The target is a GNAT family N-acetyltransferase from an Alphaproteobacteria bacterium.

Target sequence: MMATLIRRATADDAARIGAIARAAYAKYVSRIGREPAPMVADFAGHIAAEHVVVVKTAGVVDGYMVAWAETDAYFVDNIAVGPARQGRGLGRKLMAHAADEAKRRHLPAIRLYTNAAMTENLSMYAHMEFIETHRVVEKGFARVYMRWTVPAGEK

Starting minibinder sequence: SRRRVARFYGASREDTNRFFIRLARLARRAAARGLRRIDPEALASLNELFRAQTGRPGARVDVEVRDDD

A model of the two together, with the target as the first chain:
């Protein structure tokens, strides 16, 4: 029985995070016709900018989130859990961390996007009460933007 | 960087996603060829497919091109 820990990523985590991203997003390559952005992201740069947290179980990094504060929202750029660890609530724990960060920073919302072909993610975010705000084709990706508003009593 | 904001009316989520994914593929093809615009004939064919697949007279999509963000 092992506790789950969320901490800031360090430079030593970069290779593991990249491997998680490639494993977690691999199934979407055929649906999209190219590698999704997280599979080729500059994780070392994001770690240096302090944009990255990891979730660990029994000393092993099993997931990560890239996120940063913007003027009107806490923006989650991408989030992944290794395929062998999916279905255990780690993604929800990372998103709960994002909600805590939004509240701590007095931001009104979390904002994110996912590709329209990532239907599992669209469904998951809707169940977390994210609401679609708009759809945009940018950088060759079919991106669906979504927003979760911090409840008024929790700001 | 060229962005295309799509708004859908009277279409199911499935039909919306299908069109939107195909639009992104056409945009990618244009970019790979150094073109600023999607091939008008390919776009017209995509629009016709959308109308045929939805089966609703009022179903439509509006695509707005934005070059600055």
């Amino acid at each position: 029985m092992m506790a789950t820990l969320i901490r800031r990523a360090t430079a030593d985590d970069a290779a593991r995070i990249g491997a998680i991203a490639r494993a977690a997003y691999a199934k979407y390559v055929s649906r999209i016709g190219r590698e999704p952005a997280p599979m080729v992201a500059d994780f070392a740069g994001h770690i240096a900018a302090e944009h990255v947290v990891v979730v660990k179980t029994a000393g092993v990094v099993d997931g990560y989130m890239v996120a940063w504060a913007e003027t009107d929202a806490y923006f989650v750029d991408n989030i992944a859990v290794g395929p062998a660890r999916q279905g255990r609530g780690l993604g929800r724990k990372l998103m709960a961390h994002a909600a805590d960060e939004a509240k701590r920073r007095h931001l009104p919302a979390i904002r994110l996007y996912t590709n329209a072909a990532m239907t599992e993610n669209l469904s998951m975010y809707a169940h977390m009460e994210f609401i679609e705000t708009h759809r945009v084709v940018e950088k060759g990706f079919a991106r669906v933007y979504m927003r979760w508003t911090v409840p008024a009593g929790e700001k | 960087s060229r962005r295309r904001v799509a708004r859908f009316y009277g279409a199911s989520r499935e039909d919306t996603n299908r069109f939107f994914i195909r639009l992104a593929r056409l945009a990618r093809r244009a970019a790979a060829r150094g073109l600023r615009r999607i091939d008008p004939e390919a776009l017209a064919s995509l629009n016709e497919l959308f109308r045929a697949q939805t089966g609703r007279p009022g179903a439509r999509v509006d695509v707005e091109v934005r070059d600055d963000d």

All structures and effects described here are computed predictions, and real binding may differ.

The first round makes the replacement T16S in the binder's first helix, where Thr16 rests against the target's Arg135. The variant is superior by the score and becomes the template, the best design so far and the base for further replacements. Ser16 only grazes Arg135, while binder Ala27 gains contact with target Val137 and binder Val5, Leu23 and Arg25 lose contacts. Dropping a methyl group may let the helix settle differently.

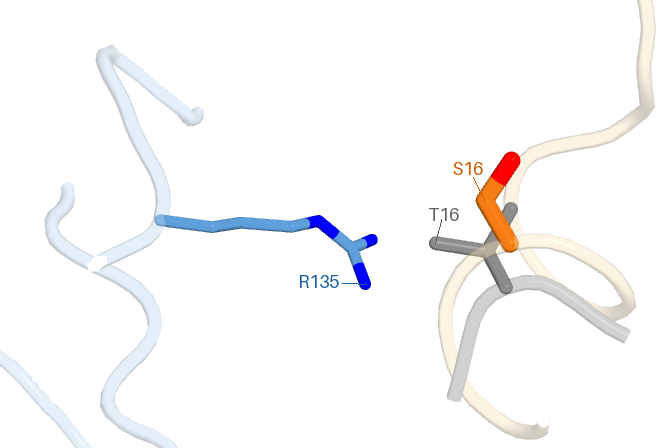
T16S beside target Arg135, with the old side chain gray, the new one orange and target residues blue. The close-ups each come from a single predicted structure, whose polar contacts are dashed; a bond that most other predictions lack is treated as absent in the text.

Next come R3M and L23Y. Arg3, in the binder's first strand, touches target Val136 and forms a salt bridge with Glu138; Leu23, in the helix, brushes target Val137. The pair is expected to hurt greatly and is dropped. The model cannot place this binder reliably, so neither the lost charge nor the bulky tyrosine can be singled out.

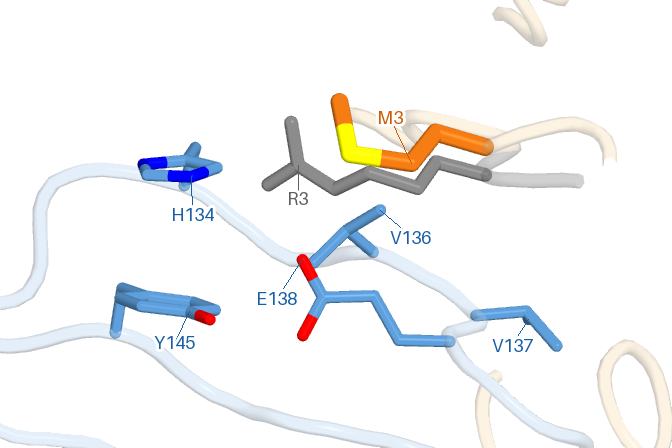
R3M with target residues including Val136 and Glu138.

I21V shortens a helix residue that lies against the target's loop residues Ala116 and Ala117. The score is about level, and the template stays. Valine reaches both alanines, suggesting that isoleucine's extra carbon is dispensable, although binder Asn17 loses a hydrogen bond to the Ala116 backbone.

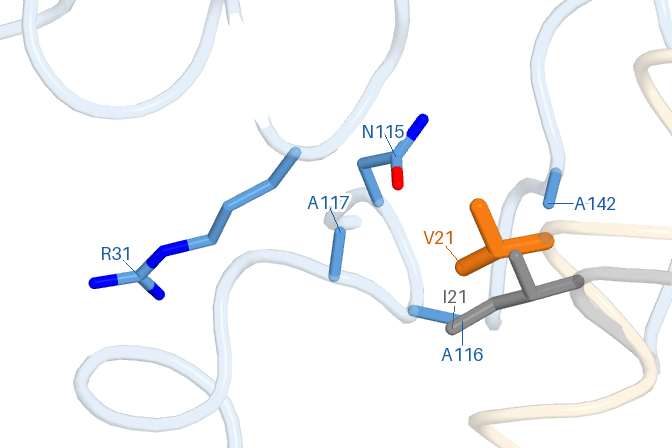
I21V near target Ala116 and Ala117.

F20E and A27V both alter the helix. Phe20 nestles among the target's Ala116, Arg135 to Val137, and Ala142 to Val144, while Ala27 touches Val137. This variant is far inferior by the score and is discarded. Its placement is uncertain. Burying a carboxylate in a largely nonpolar patch is probably costly, though Val27 may contribute too.

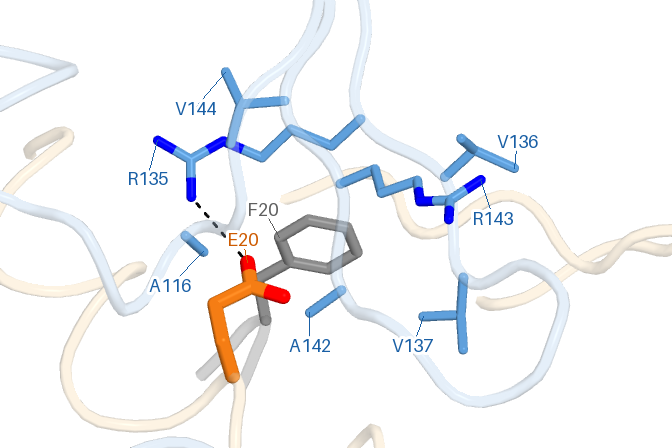
F20E among target residues including Ala116, Val137 and Ala142.

R3Q removes the binder charge that pairs with target Glu138, next to Val136. It is expected to make little difference and is not kept. Gln3 still touches Val136 and hydrogen bonds to Glu138, so a neutral polar partner appears to serve about as well as the salt bridge.

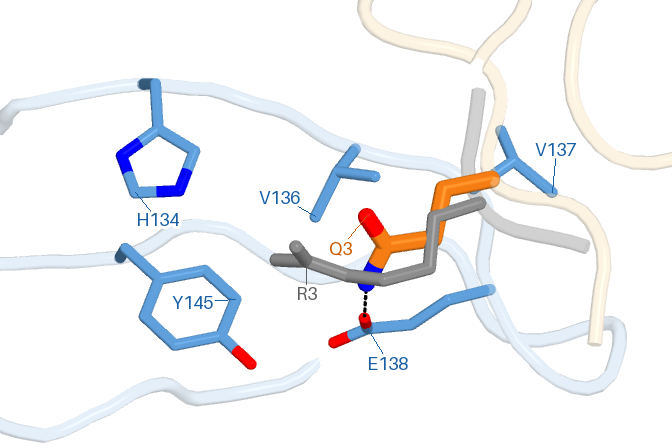
R3Q beside target Val136 and Glu138.

The following round combines S1D and R13Y. The binder's terminal Ser1 skims target Lys139, and Arg13, in the helix, has only slight contact with target Glu132 and Arg135. By the score the result is far inferior, leaving the template unchanged. Asp1 finds no lasting partner, while Tyr13 hydrogen bonds to both Glu132 and Arg135. These contacts do not explain the decline, and they show that added hydrogen bonds need not improve a design.

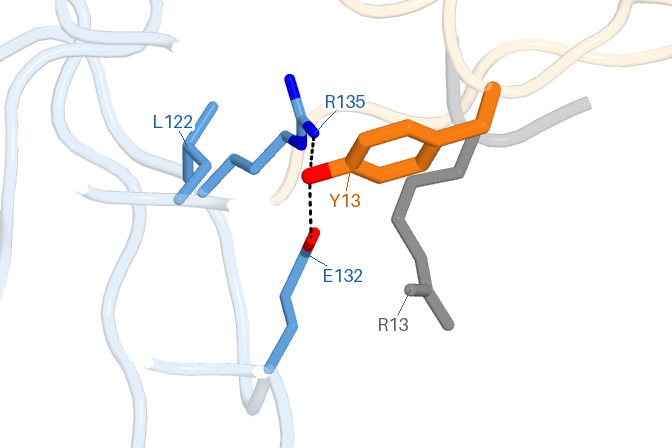
R13Y with target Leu122, Glu132 and Arg135.

A6F and R28L change the strand and helix together. Ala6 makes a backbone hydrogen bond with target Arg135. Arg28 lies against target Gly140 and bonds to its backbone, close to the like charge of Arg34. The combination is expected to hurt and is set aside. Phe6 keeps the backbone bond and adds contact with Arg135 and Val137, but Leu28 leaves the target and binder Arg4 loses its backbone bond to Val137. Either loss could outweigh the added packing.

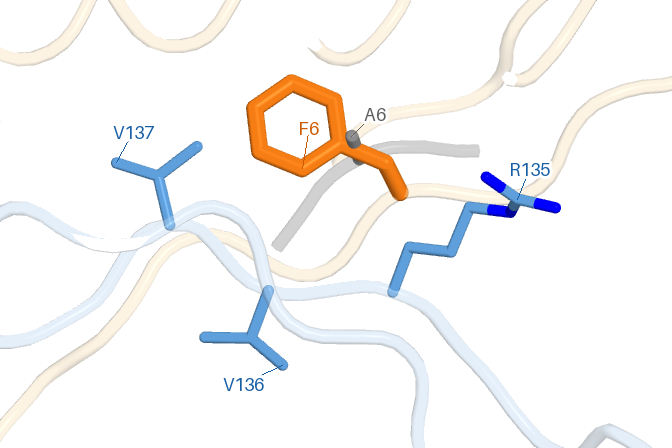
A6F beside target Arg135, Val136 and Val137.

S16I and F20W enlarge binder Ser16, at the fringe of target Arg135, and Phe20, in the patch spanning Ala116 and the target's strands. The variant proves far inferior by the score and is not adopted. Ile16 leans on Arg135, but Trp20 retains only Arg135 to Val137, and binder Ala6 loses its backbone bond. The extra bulk plausibly keeps the binder from seating fully.

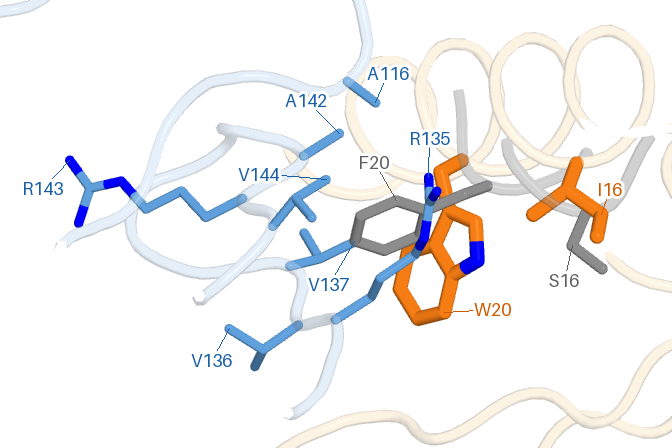
F20W and S16I with target residues including Ala116, Arg135 and Val137.

S1A removes the hydroxyl from the binder's first residue, which only brushes target Lys139. The score is essentially unchanged, so Ser1 stays. Ala1 has no persistent contact, consistent with a terminus that contributes little.

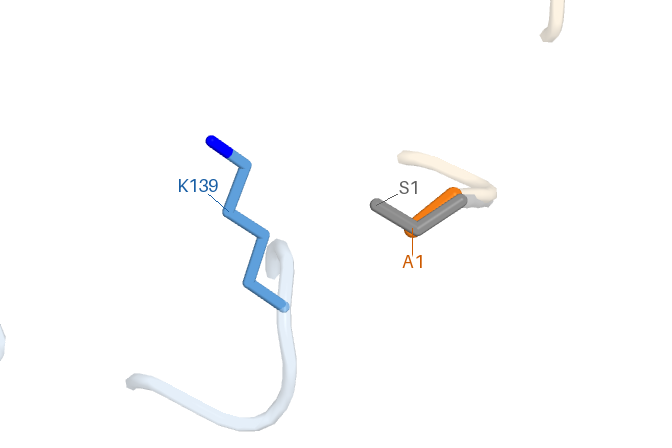
S1A near target Lys139.

The next round pairs R4F with L35E. Arg4 joins the binder's strand to target Val137 through a backbone hydrogen bond, while Leu35 sits in a loop with no stable target contact. Together they are expected to help, and both enter the template. Phe4 preserves the bond and lays its ring against Val137; Glu35 stays off the target. The new nonpolar contact is a plausible cause, though the replacements are not tested separately.

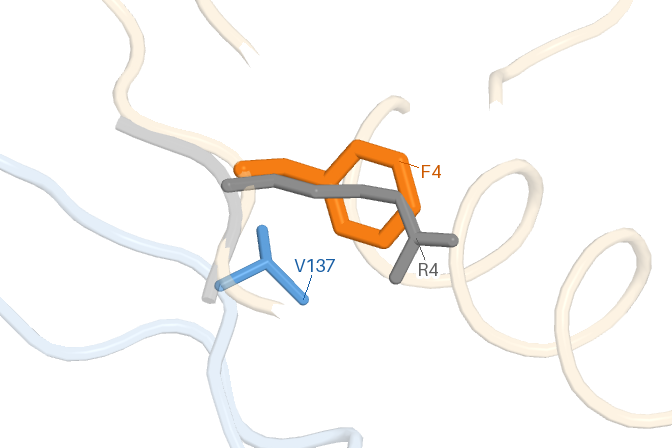
R4F beside target Val137.

F4A then removes the ring that covers target Val137. The alanine variant is inferior by the score, so Phe4 remains. The backbone bond survives, but the side-chain contact disappears, as does binder Ala27's contact with Val137. This single replacement supports the idea that covering that valine matters beyond strand pairing.

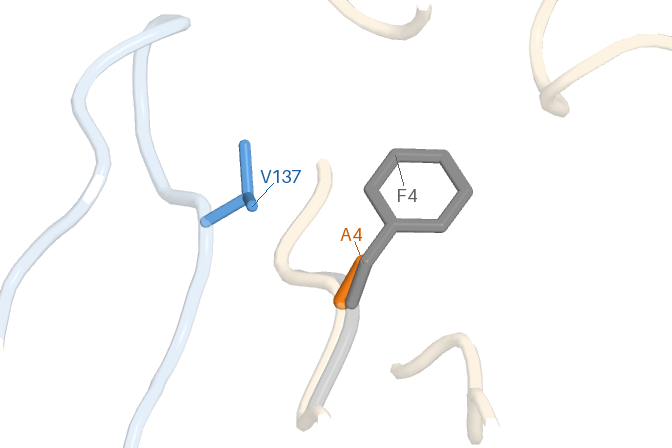
F4A beside target Val137.

I21V returns, now with G58V. Ile21 touches target Ala116 and Ala117, whereas Gly58 lies in a binder loop without a lasting target partner. This variant is superior by the score and becomes the template. Val21 keeps both alanine contacts, and Val58 makes no steady contact. Elsewhere, binder Arg25 and Arg28 gain hydrogen bonds to the backbones of target Arg31 and Ile32, respectively, and Arg28 settles against Arg34. Since I21V alone was neutral on an earlier template, an indirect effect of Val58 or of the combination is possible.

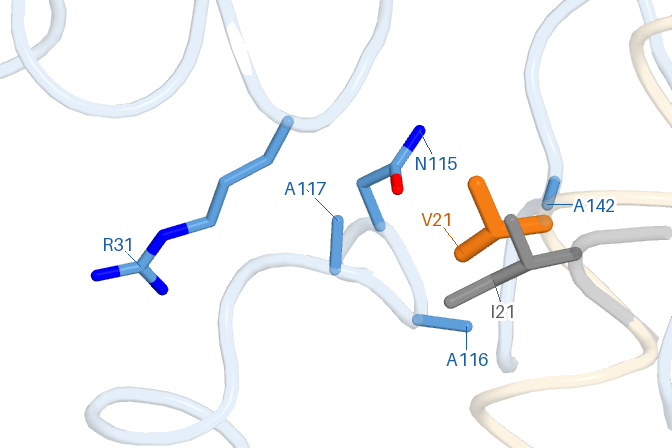
I21V with target residues including Arg31, Ala116 and Ala117.

R3M and R28N replace two binder arginines. Arg3 contacts target Val136 and pairs with Glu138, and Arg28 touches target Arg34 and Gly140 while bonding to the Ile32 and Gly140 backbones. The change is expected to hurt and is not carried forward. Met3 keeps its neighbors without the salt bridge, while Asn28 holds only Gly140. Because glutamine was tolerated at position 3, the shorter reach at 28 is a reasonable suspect, though methionine also gives up hydrogen bonding.

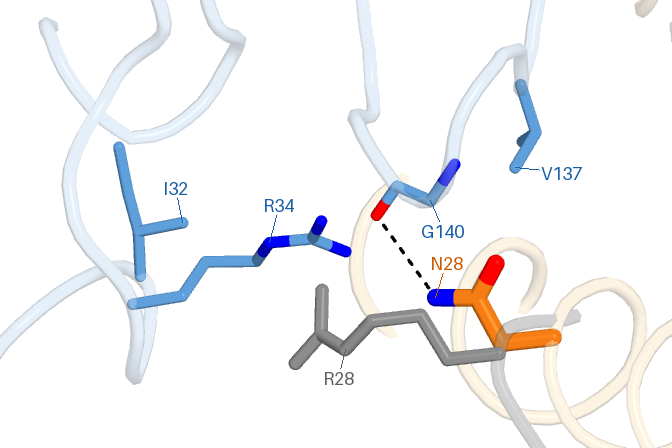
R28N with target Ile32, Arg34, Val137 and Gly140.

F20Y adds a hydroxyl to the binder ring lying between target Ala116 and Val137, and A24V enlarges a helix residue that meets target Val137, Phe141 and Ala142. The score rates the pair far inferior, and the template holds. No dependable binding arrangement emerges. Both positions may be too closely enclosed to accept extra atoms.

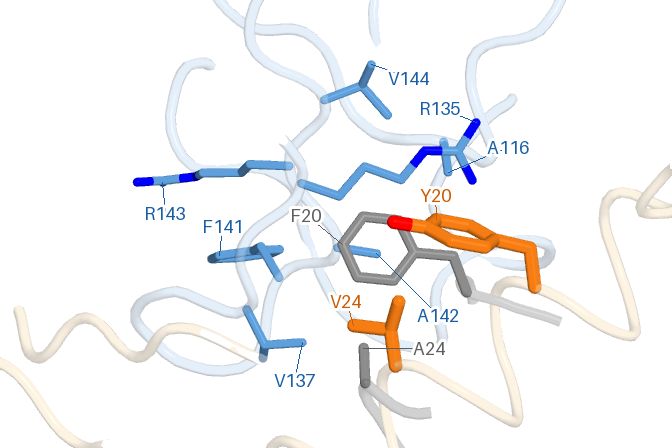
F20Y and A24V, laid onto the earlier design's pose, near target Val137, Phe141 and Ala142.

F4L and F8P act on the binder's strand, where Phe4 bonds to and covers target Val137 and Phe8 lies against target Arg135. They are expected to hurt severely and are dropped. The binder's position becomes uncertain. Proline lacks a backbone NH and often disrupts strands, which may be the cause, but both aromatic rings are also gone.

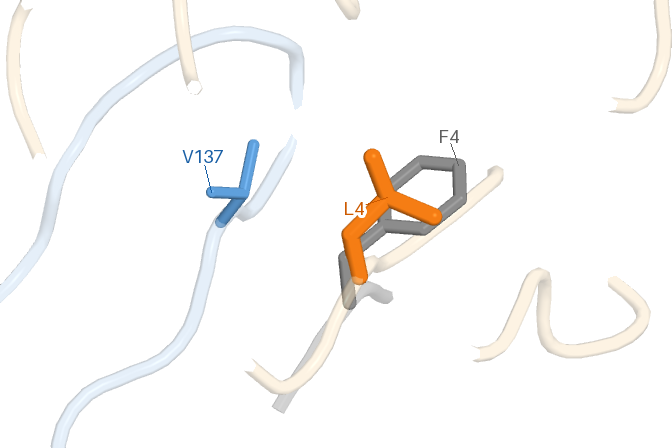
F4L beside target Val137.

R13I and F20L put aliphatic side chains into the helix. In the template, Arg13 forms a salt bridge with target Glu132 near Arg135, and Phe20 fills the patch around target Ala116, Val137 and Ala142. The variant is far inferior by the score and is discarded. With no trustworthy docking to inspect, one can only infer that leucine fills the patch poorly, that the salt bridge is missed, or both.

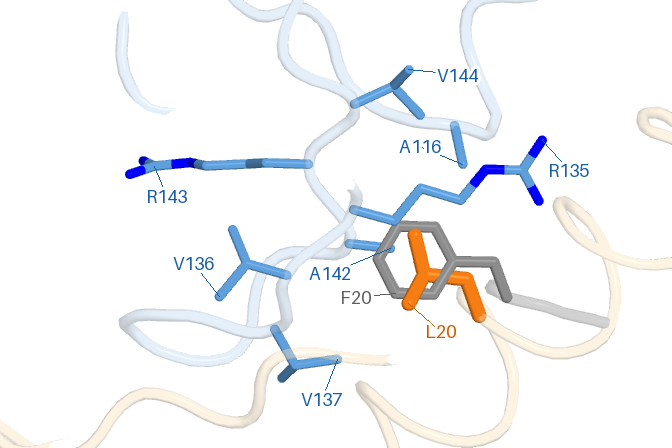
F20L among target residues including Ala116, Val137 and Ala142.

F4K and R13K place lysines at the binder's contact with target Val137 and its salt bridge with target Glu132. A large drop in the score marks this variant as inferior, so neither is kept. The model again fails to settle on a placement. Lysine may cover valine poorly, and although it preserves Arg13's charge, it has less reach and a different hydrogen-bonding geometry.

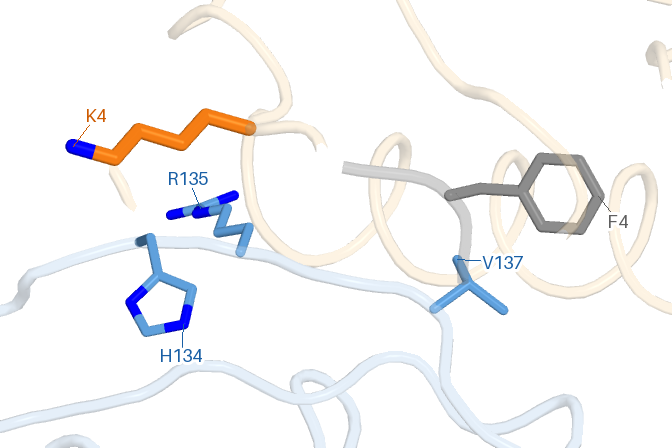
F4K, laid onto the earlier design's pose, with target His134, Arg135 and Val137.

V21L lengthens the binder side chain facing target Ala116 and Ala117. It is expected to hurt, and Val21 stays. Leu21 touches both alanines, but binder Arg25 loses its bond to target Arg31, and Arg28 no longer rests on Arg34. Since isoleucine and valine performed alike, leucine's different branching may shift the helix.

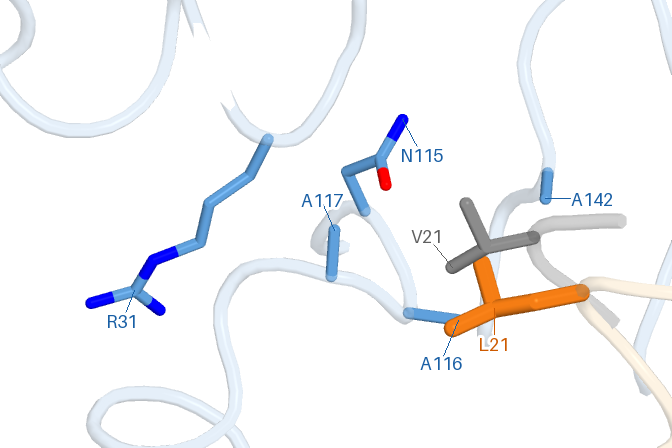
V21L with target residues including Arg31, Ala116 and Ala117.

The best design overall carries T16S, R4F, L35E, I21V and G58V. It is far superior to the start by the score, and its interface is predicted with confidence.

Final sequence: SRRFVARFYGASREDSNRFFVRLARLARRAAARGERRIDPEALASLNELFRAQTGRPVARVDVEVRDDD

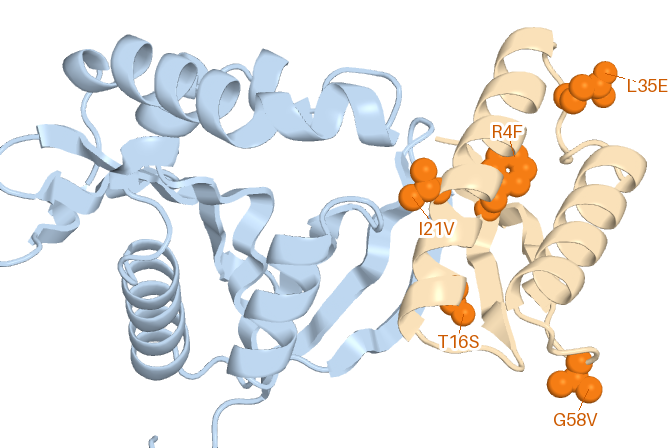
The final complex, with the target pale blue, the binder pale orange and side chains that differ from the start as orange spheres.

Against this target, the predictions favor a binder strand whose positions 4 and 6 pair through the backbone with target Val137 and Arg135. Phenylalanine at 4 covers Val137, Phe8 lies against Arg135, and position 3 accepts arginine or glutamine opposite Glu138.

Along the binder's helix, they favor phenylalanine at 20 in the largely nonpolar patch, small residues at 16, 24 and 27, and valine or isoleucine at 21 against target Ala116 and Ala117. Arginines complete the rim, with Arg13 reaching target Glu132, and Arg25 and Arg28 reaching the backbone at Arg31, Ile32 and Gly140.

The modelled results argue against alanine at 4 and leucine at 21. They also discourage replacing Phe20, Arg13 or Arg28, adding bulk along the helix face and putting proline in the strand, although those warnings rest on paired replacements.